The target, a PadR family transcriptional regulator from Alphaproteobacteria, has this sequence: MTRTRVPSPQTKKILSALLDEGDRGDYGYELIRRLGIKSGTLYPILMRLADQGFMEAEWRDPSPPGRPPRQVYRLTARGVELARQNPPELGRNVRASTGPATA

The starting binder, a nanobody of 126 residues, has this one: QVQLVESGGGLVQAGGSLRLSCAASGNIYRIGNVGWYRQTPGSQRELVATIEGGDIDSAGNTNYVDSVKGRFTISGDNAKNTVYLQMSSLKPEDTAVYYCNLGIRYPGTRKMHFYWGQGTQVTVSS

Folding the sequences together gives this model.
Amino acid sequence: MTRTRVPSPQTKKILSALLDEGDRGDYGYELIRRLGIKSGTLYPILMRLADQGFMEAEWRDPSPPGRPPRQVYRLTARGVELARQNPPELGRNVRASTGPATA
Amino acid sequence: QVQLVESGGGLVQAGGSLRLSCAASGNIYRIGNVGWYRQTPGSQRELVATIEGGDIDSAGNTNYVDSVKGRFTISGDNAKNTVYLQMSSLKPEDTAVYYCNLGIRYPGTRKMHFYWGQGTQVTVSS
Repeated sequence: MTRTRVPSPQTKKILSALLDEGDRGDYGYELIRRLGIKSGTLYPILMRLADQGFMEAEWRDPSPPGRPPRQVYRLTARGVELARQNPPELGRNVRASTGPATA
Repeated sequence: QVQLVESGGGLVQAGGSLRLSCAASGNIYRIGNVGWYRQTPGSQRELVATIEGGDIDSAGNTNYVDSVKGRFTISGDNAKNTVYLQMSSLKPEDTAVYYCNLGIRYPGTRKMHFYWGQGTQVTVSS
């Protein structure tokens, strides 16, 4: 059986963030800012996900007009499945505990 | 169909300079994302520098990994559909196969298509 290797912790964070945005997708600069990761971590992961068919990108018209267009990244259907199968480690604690789940 | 042609690699002494080029041809409306990556045997491909945004020939949002800041400059020329990596003060540690990665928008669609170059060897001797 052929399958993708288990994603790294940083890949799981990126998958989770993109899963939360759904079809809207998210900007590269927002992923960097929200996840606290560097561009040197983000972009290789995004390109590997694209190469494997888990992620795609599109141009988004600027708002307001006159600003440069920007690219958004979003999961494909296969990427959504991968993300759901590989929640981030912190995400595992969210569902359950009546005790201290945060920290 | 888009094709990428990389050039500018080769053998150079430590402290030297090289300029890599990546020219895209085909039915292209705009280059939106630019990245230069490098890879040594047995390692994953790592980012070197990127331009994000739809205007690669102006001060778009550029990012560099720490190991190349101040030594490498990424740039582009929309009129030629070409992107560059100027590498200066080269070190043996910069030895790798360098790949360009371009996000390209075709006319009539907002969808981006990512293309990888075939790679060009840069070898820095001490």

The site spans a helical surface of the target, bearing Tyr43, Pro44 and Met47, and strands bearing Glu56 to Trp59, Gln71 and Tyr73. The nanobody meets the helical part largely with its framework and its CDR2 loop, and the strands with CDR1 and CDR3. Numbering is sequential along each chain, not by an antibody scheme, and from here on residues belong to the binder unless marked as the target's.

Every structure and binding effect described here is computed, and however plausible, none has been measured. Each round edits the current lead, the best design up to that point, beginning with the starting nanobody.

What does p.Glu52Thr, in CDR2, do to binding? It is predicted to diminish binding sharply, and the edit is dropped. Glu52 lies against target Tyr43 and hydrogen-bonds to it, whereas the variant cannot be placed reliably on the target. Threonine may be too short to stand in for the glutamate, and it lacks the charge.

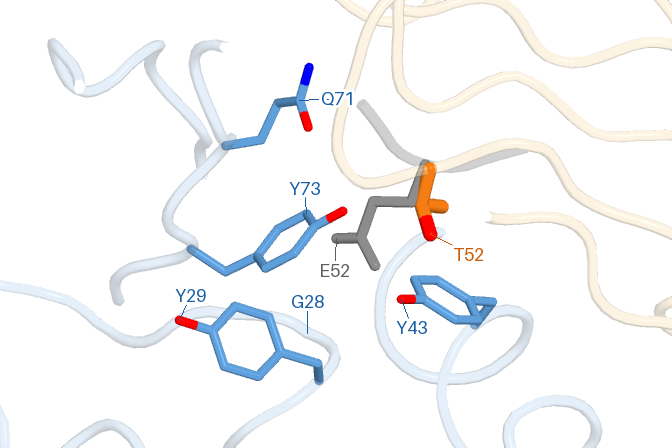
The p.Glu52Thr variant is overlaid on the earlier pose, with the old side chain gray, the new one orange and target residues, including Tyr43 and Tyr73, blue. The close-ups each come from a single predicted structure, whose polar contacts are dashed; the text goes by what most predictions agree on, which may be fewer bonds.

How do p.Asn101Val and p.Arg110Tyr fare together in CDR3? The pair is predicted to diminish binding greatly, so the starting design stays. Asn101 rests on target Met47, while Arg110 forms a salt bridge with target Glu58 and a backbone hydrogen bond with target Trp59. The variant has no dependable binding arrangement. Tyrosine cannot make that salt bridge, but either edit could be responsible.

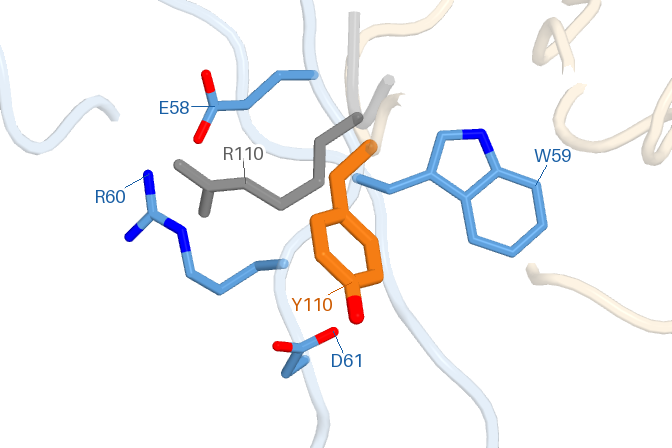
Overlaid on the earlier pose, p.Arg110Tyr appears with target Glu58, Trp59 and Asp61.

What follows from p.Arg30Ser in CDR1 with p.Gly53Ser and p.Asp57Asn in CDR2? They are predicted to boost binding, and all three enter the current lead. Ser30 gives up the arginine's contact with target Trp59, residue 53 only grazes target Pro69 and Gln71 before and after, and residue 57 has no lasting partner in either form. These contacts do not explain the gain.

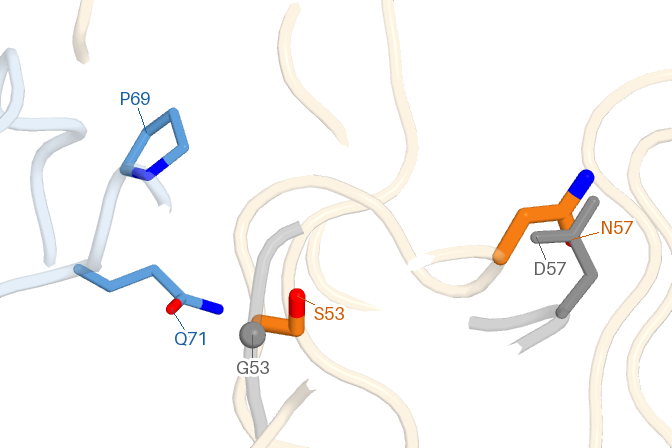
The edits p.Gly53Ser and p.Asp57Asn are shown with target Pro69 and Gln71.

What happens when p.Asn33His, p.Glu52Phe and p.Asn101Leu alter all three CDRs? Predicted binding diminishes steeply, and the set is discarded. In the current lead, Asn33 hydrogen-bonds to target Tyr73, Glu52 to target Tyr43 and Tyr73, and Asn101 touches target Met47. The variant's placement is uncertain. Phenylalanine cannot supply the glutamate's hydrogen bonds, which is one possible cause among several.

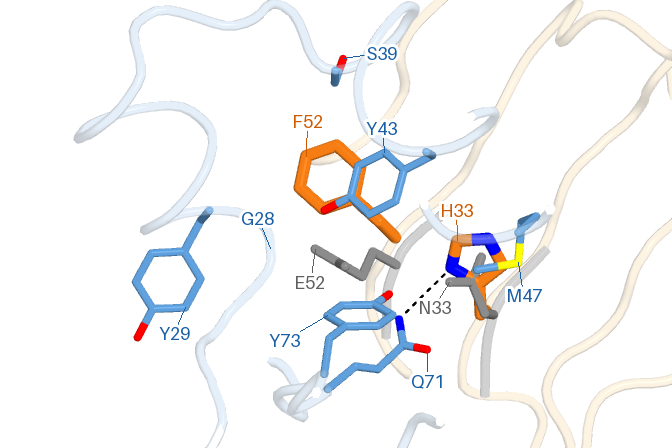
The edits p.Glu52Phe and p.Asn33His appear with target Tyr43, Met47 and Tyr73.

How does the design respond to p.Gly54Tyr in CDR2? This edit is predicted to diminish binding and is not kept. A backbone hydrogen bond from Gly54 to target Pro69 gives way to tyrosine contact with target Trp59. Asn33 gains contact with target Gln71, but Arg110 no longer lies against target Glu58. Glycine may allow a loop shape that larger residues disturb.

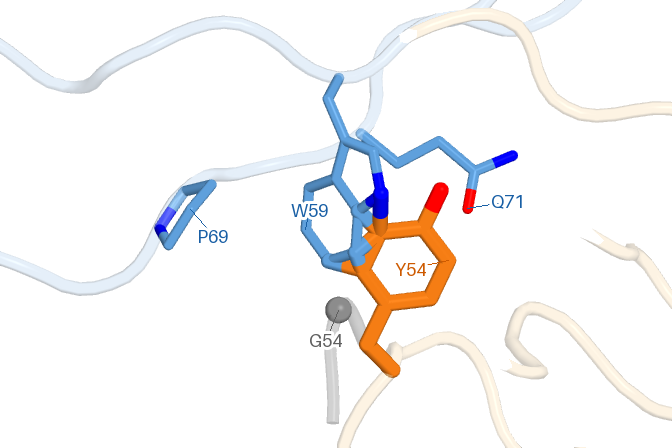
Here p.Gly54Tyr is drawn with target Trp59, Pro69 and Gln71.

What about p.Gly32Ile, p.Asp55Gly and p.Arg105Phe, one in each CDR? Together they are predicted to diminish binding, leaving the current lead in place. Gly32 skims target Gln71, whereas Ile32 leans on target Trp59, which residue 105 touches before and after. Residue 55 has no stable contact either way. Glu52 and Ser53 gain contacts with target Gln71, but Gly54 loses its bond to target Pro69 and Arg110 its packing against target Glu58. Added bulk around target Trp59 may displace the loops.

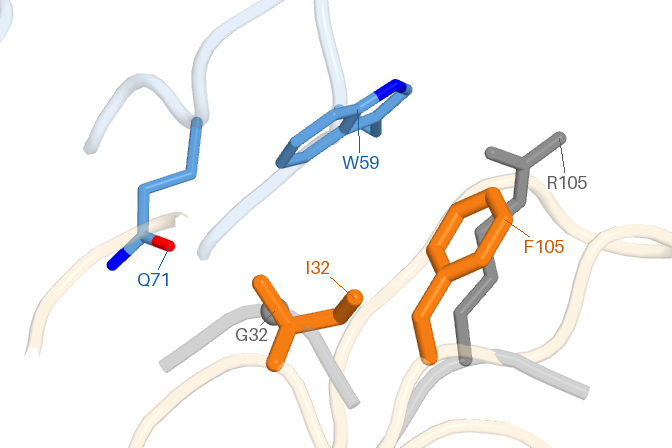
The edits p.Gly32Ile and p.Arg105Phe are shown with target Trp59 and Gln71.

Where do p.Ser53Asp in CDR2 and p.Arg105Tyr in CDR3 take the design? They are predicted to diminish binding severely, and neither is retained. Ser53 lightly brushes target Pro69 and Gln71, and Arg105 lies on target Trp59, but no trustworthy complex emerges for the variant. Losing a positive charge beside an aromatic ring could matter, as could adding a carboxylate at the rim of the interface.

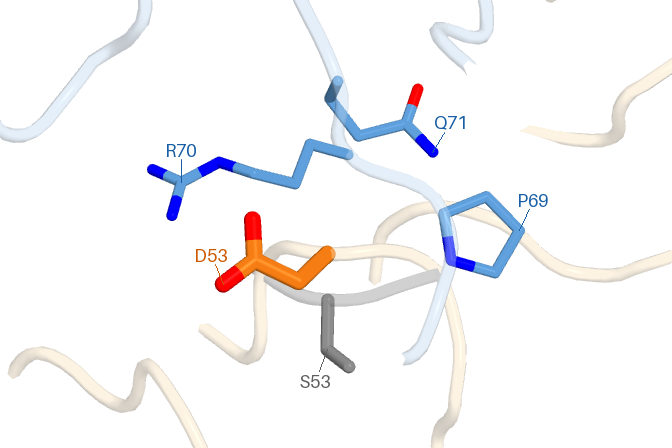
This view shows p.Ser53Asp with target Pro69, Arg70 and Gln71.

What is the effect of p.Glu52Arg in CDR2 with p.Arg110Leu and p.Phe114Tyr in CDR3? Modelled binding is greatly diminished, and the edits are set aside. Beforehand, Glu52 bonds to target Tyr43 and Tyr73, Arg110 forms a salt bridge with target Asp61, and Phe114 covers target Met47 and Ala57. The new contacts cannot be assigned. Reversing one charge, removing another and bringing a hydroxyl to a nonpolar patch might each contribute.

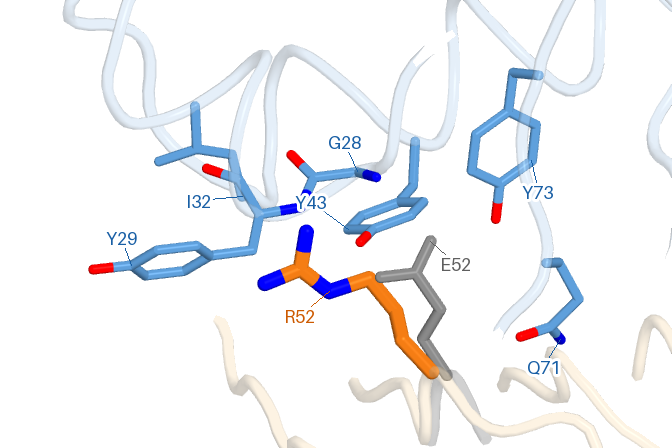
Overlaid on the earlier pose, p.Glu52Arg appears with target Tyr29, Tyr43 and Tyr73.

What does p.Thr50Leu do in CDR2? It is predicted to boost binding and joins the current lead. Both side chains sit against target Tyr43, but the larger, nonpolar leucine probably covers the ring better. Elsewhere, Asn33 gains contact with target Gln71, Phe114 reaches target Ala50, and Arg110 forms a salt bridge with target Glu58.

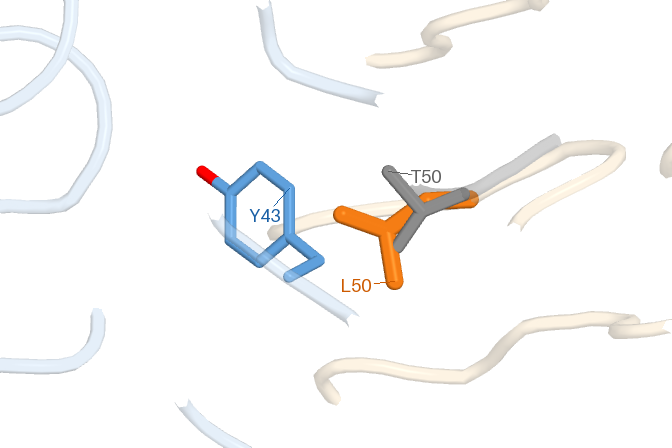
The edit p.Thr50Leu is drawn beside target Tyr43.

How do p.Asn33Asp, p.Gly54Glu and p.Lys111Arg, spread across the CDRs, turn out? The combination is predicted to diminish binding and is dropped. Residue 33 keeps its contacts with target Gln71 and Tyr73, and residue 111 its salt bridge with target Glu56. Glu54 trades the backbone bond to target Pro69 for packing and a hydrogen bond with target Trp59, while Phe114 leaves target Ala50. The resemblance to p.Gly54Tyr suggests, without proving, that replacing the glycine is costly.

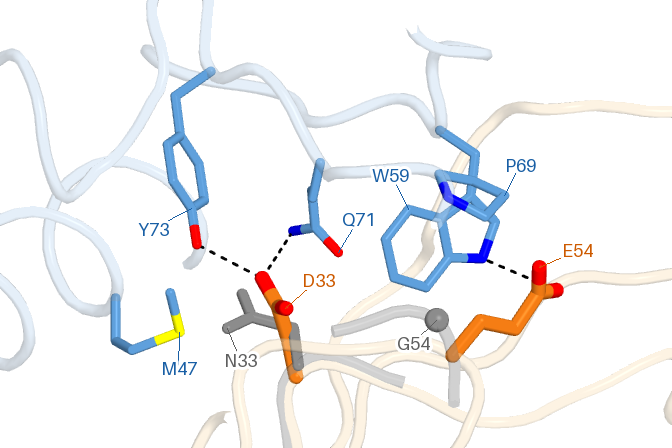
The edits p.Asn33Asp and p.Gly54Glu appear with target Trp59, Pro69, Gln71 and Tyr73.

What comes of p.Tyr106Arg in CDR3? Predicted binding is about the same, so the current lead stands. Neither side chain holds a lasting contact with the target, which probably explains the tolerance. Framework Gln44 picks up packing and a hydrogen bond with target Arg48, without evident benefit.

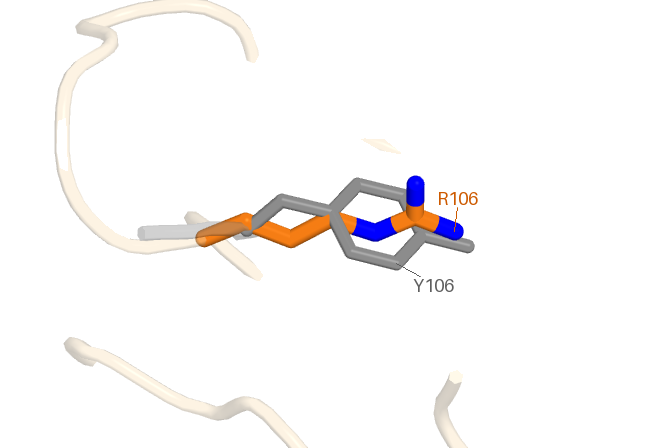
The edit p.Tyr106Arg is shown with no target residue near enough to draw.

How does pairing p.Asn33Leu in CDR1 with p.Lys111Arg in CDR3 work out? It is predicted to leave binding essentially unchanged and is not adopted. Leu33 exchanges the asparagine's contacts with target Gln71 and Tyr73 for packing against target Tyr43 and Met47, and Arg111 preserves the salt bridge with target Glu56. Leu47 loses touch with target Tyr43, and Arg110 its bridge to target Glu58. Gains and losses may cancel.

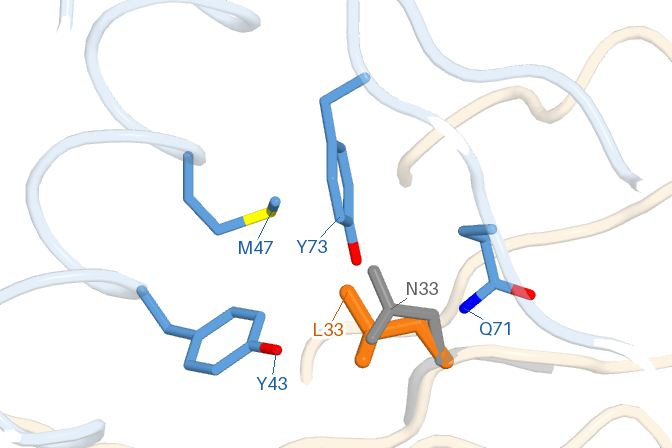
Here p.Asn33Leu appears among target Tyr43, Met47, Gln71 and Tyr73.

What does p.Asn33Thr do on its own? Expected binding hardly moves, and Asn33 stays. Threonine hydrogen-bonds to target Gln71 instead of target Tyr73, so the position seems able to change partners. The bond from Gly54 to target Pro69 and the bridge from Arg110 to target Glu58 also disappear, suggesting that neither is essential.

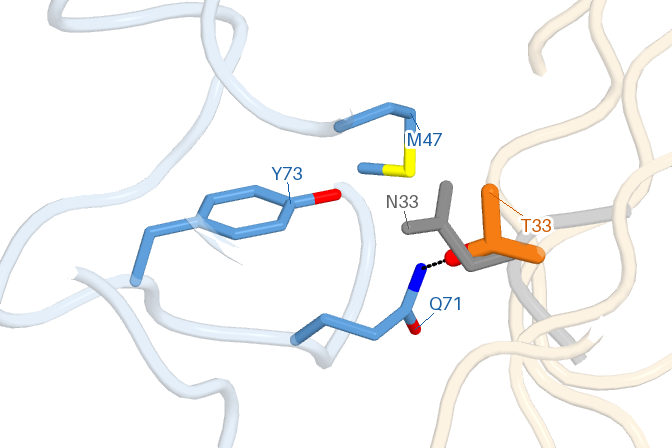
This view shows p.Asn33Thr with target Met47, Gln71 and Tyr73.

How does p.Glu52Tyr fare in CDR2? It is predicted to diminish binding drastically and is rejected. Glu52 nestles against target Tyr43 and Tyr73 and hydrogen-bonds to both, while the variant finds no convincing position. Since small, aromatic and positive replacements all accompany large predicted losses, this spot probably suits glutamate's combination of reach and negative charge.

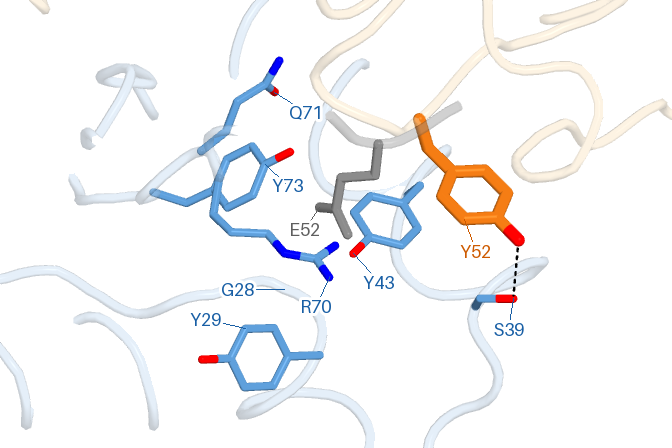
The edit p.Glu52Tyr is drawn with target Gly28, Tyr29, Tyr43 and Tyr73.

What results from p.Thr109Ser in CDR3? Binding is predicted to stay roughly level, and the current lead is unchanged. Neither residue engages the target steadily, so the missing methyl group probably matters little. Leu47 loses its contact with target Tyr43 at no apparent cost.

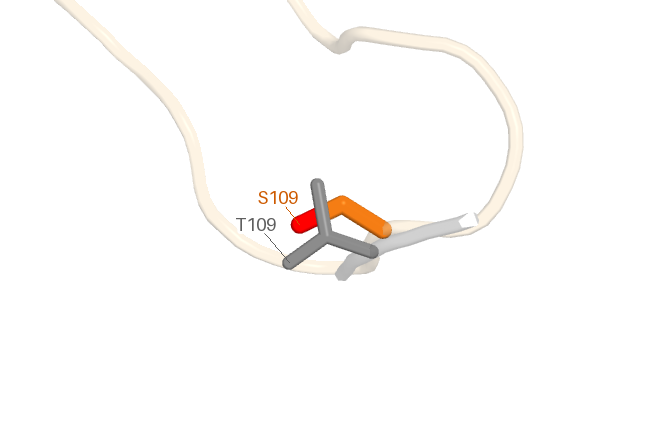
The edit p.Thr109Ser appears with no target residue within drawing range.

What do p.Ser53Arg in CDR2 and p.Phe114Leu in CDR3 do together? They are predicted to boost binding, and both pass into the current lead. Residue 53 stays peripheral, now skimming target Pro69 and Arg70. Leu114 keeps contact with target Met47 and Ala57 but not Ala50. Asn33 gains a backbone hydrogen bond with target Gln71, Tyr37 meets target Tyr43, and Gln44 bonds to target Arg48. Meanwhile, Glu52 loses its packing against target Tyr43 and its bond to target Tyr73, and Asn101 eases off target Met47. The smaller leucine may let the interface resettle, though this round cannot separate the edits.

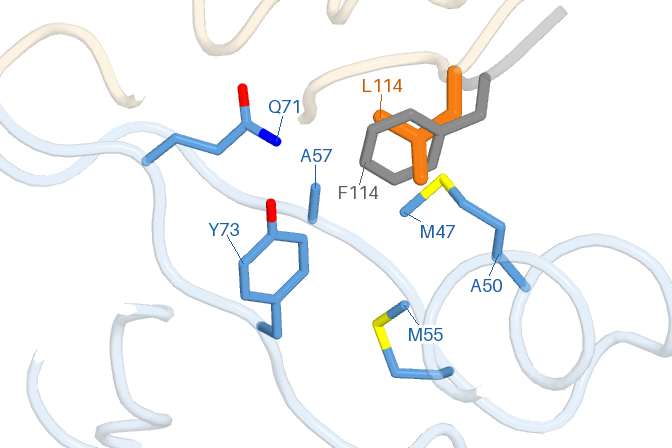
Here p.Phe114Leu is shown with target Met47, Ala50 and Ala57.

What is the effect of p.Lys111Asp in CDR3? It is predicted to diminish binding sharply, so Lys111 remains. The lysine now only grazes target Glu56 and Ala57, yet the variant cannot be positioned with any certainty. Aspartate is plausibly repelled by target Glu56 and Glu58, which would fit the earlier tolerance of arginine alongside p.Asn33Leu.

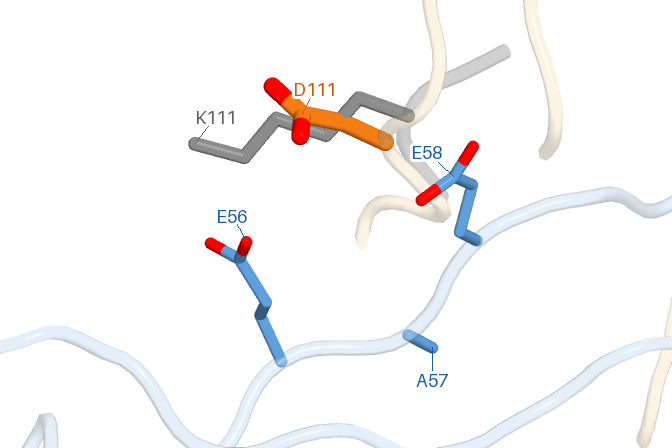
Overlaid on the earlier pose, p.Lys111Asp appears with target Glu56, Ala57 and Glu58.

How does p.Asp55Asn in CDR2 fare with p.Asn101Ala and p.Arg105Asp in CDR3? The set is predicted to diminish binding greatly and is not carried forward. Asp55 has only glancing contact with target Pro68 and Pro69, as Asn101 does with target Met47, while Arg105 rests on target Trp59. The variant yields no reliable complex. Charge reversal at 105, near the target's acidic strand, is a reasonable suspect but is not tested alone.

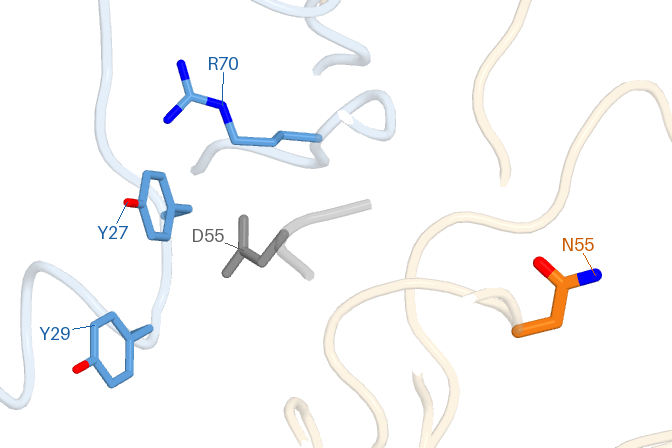
Overlaid on the earlier pose, p.Asp55Asn appears with target Tyr27, Tyr29 and Arg70.

The best design overall has this sequence: QVQLVESGGGLVQAGGSLRLSCAASGNIYSIGNVGWYRQTPGSQRELVALIERGDINSAGNTNYVDSVKGRFTISGDNAKNTVYLQMSSLKPEDTAVYYCNLGIRYPGTRKMHLYWGQGTQVTVSS

Relative to the start, it carries p.Arg30Ser, p.Thr50Leu, p.Gly53Arg (by way of serine), p.Asp57Asn and p.Phe114Leu. Together these are predicted to boost binding greatly, and the interface is modelled with confidence.

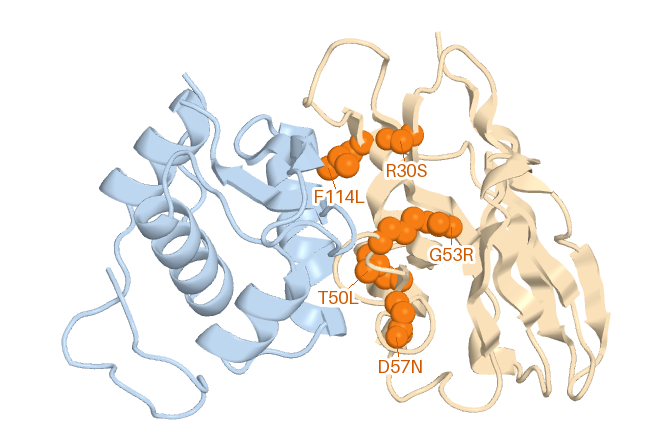
The whole final complex shows the target in pale blue and the binder in pale orange, with side chains that differ from the start as orange spheres.

Against this target, the predictions favor nonpolar and aromatic side chains over the helical patch of target Tyr43, Pro44 and Met47. Tyr37, Leu47, Leu50, Leu114 and Trp116 provide them, with Leu50 the only gain traced to a single edit. Polar contacts surround the patch, joining Gln44 to target Arg48, Asp66 to target Lys38 and Trp116 to target Asp51. Glutamate is strongly favored at 52, where in the best design it hydrogen-bonds to target Tyr43 and to the backbone of target Gly28 and Tyr29.

Along the target's strand, the predictions favor a CDR3 in which Arg110 and Met112 pair their backbones with target Trp59 and Ala57, with positive side chains at 105, 110 and 111, although only 111 is edited in isolation. Positions 33, 106 and 109 appear to allow some variation. The models argue against replacing Glu52, putting a negative charge at 111 or giving position 54 a large side chain. They also suggest caution at Asn101 and Arg105, since every combination that alters either is predicted to diminish binding.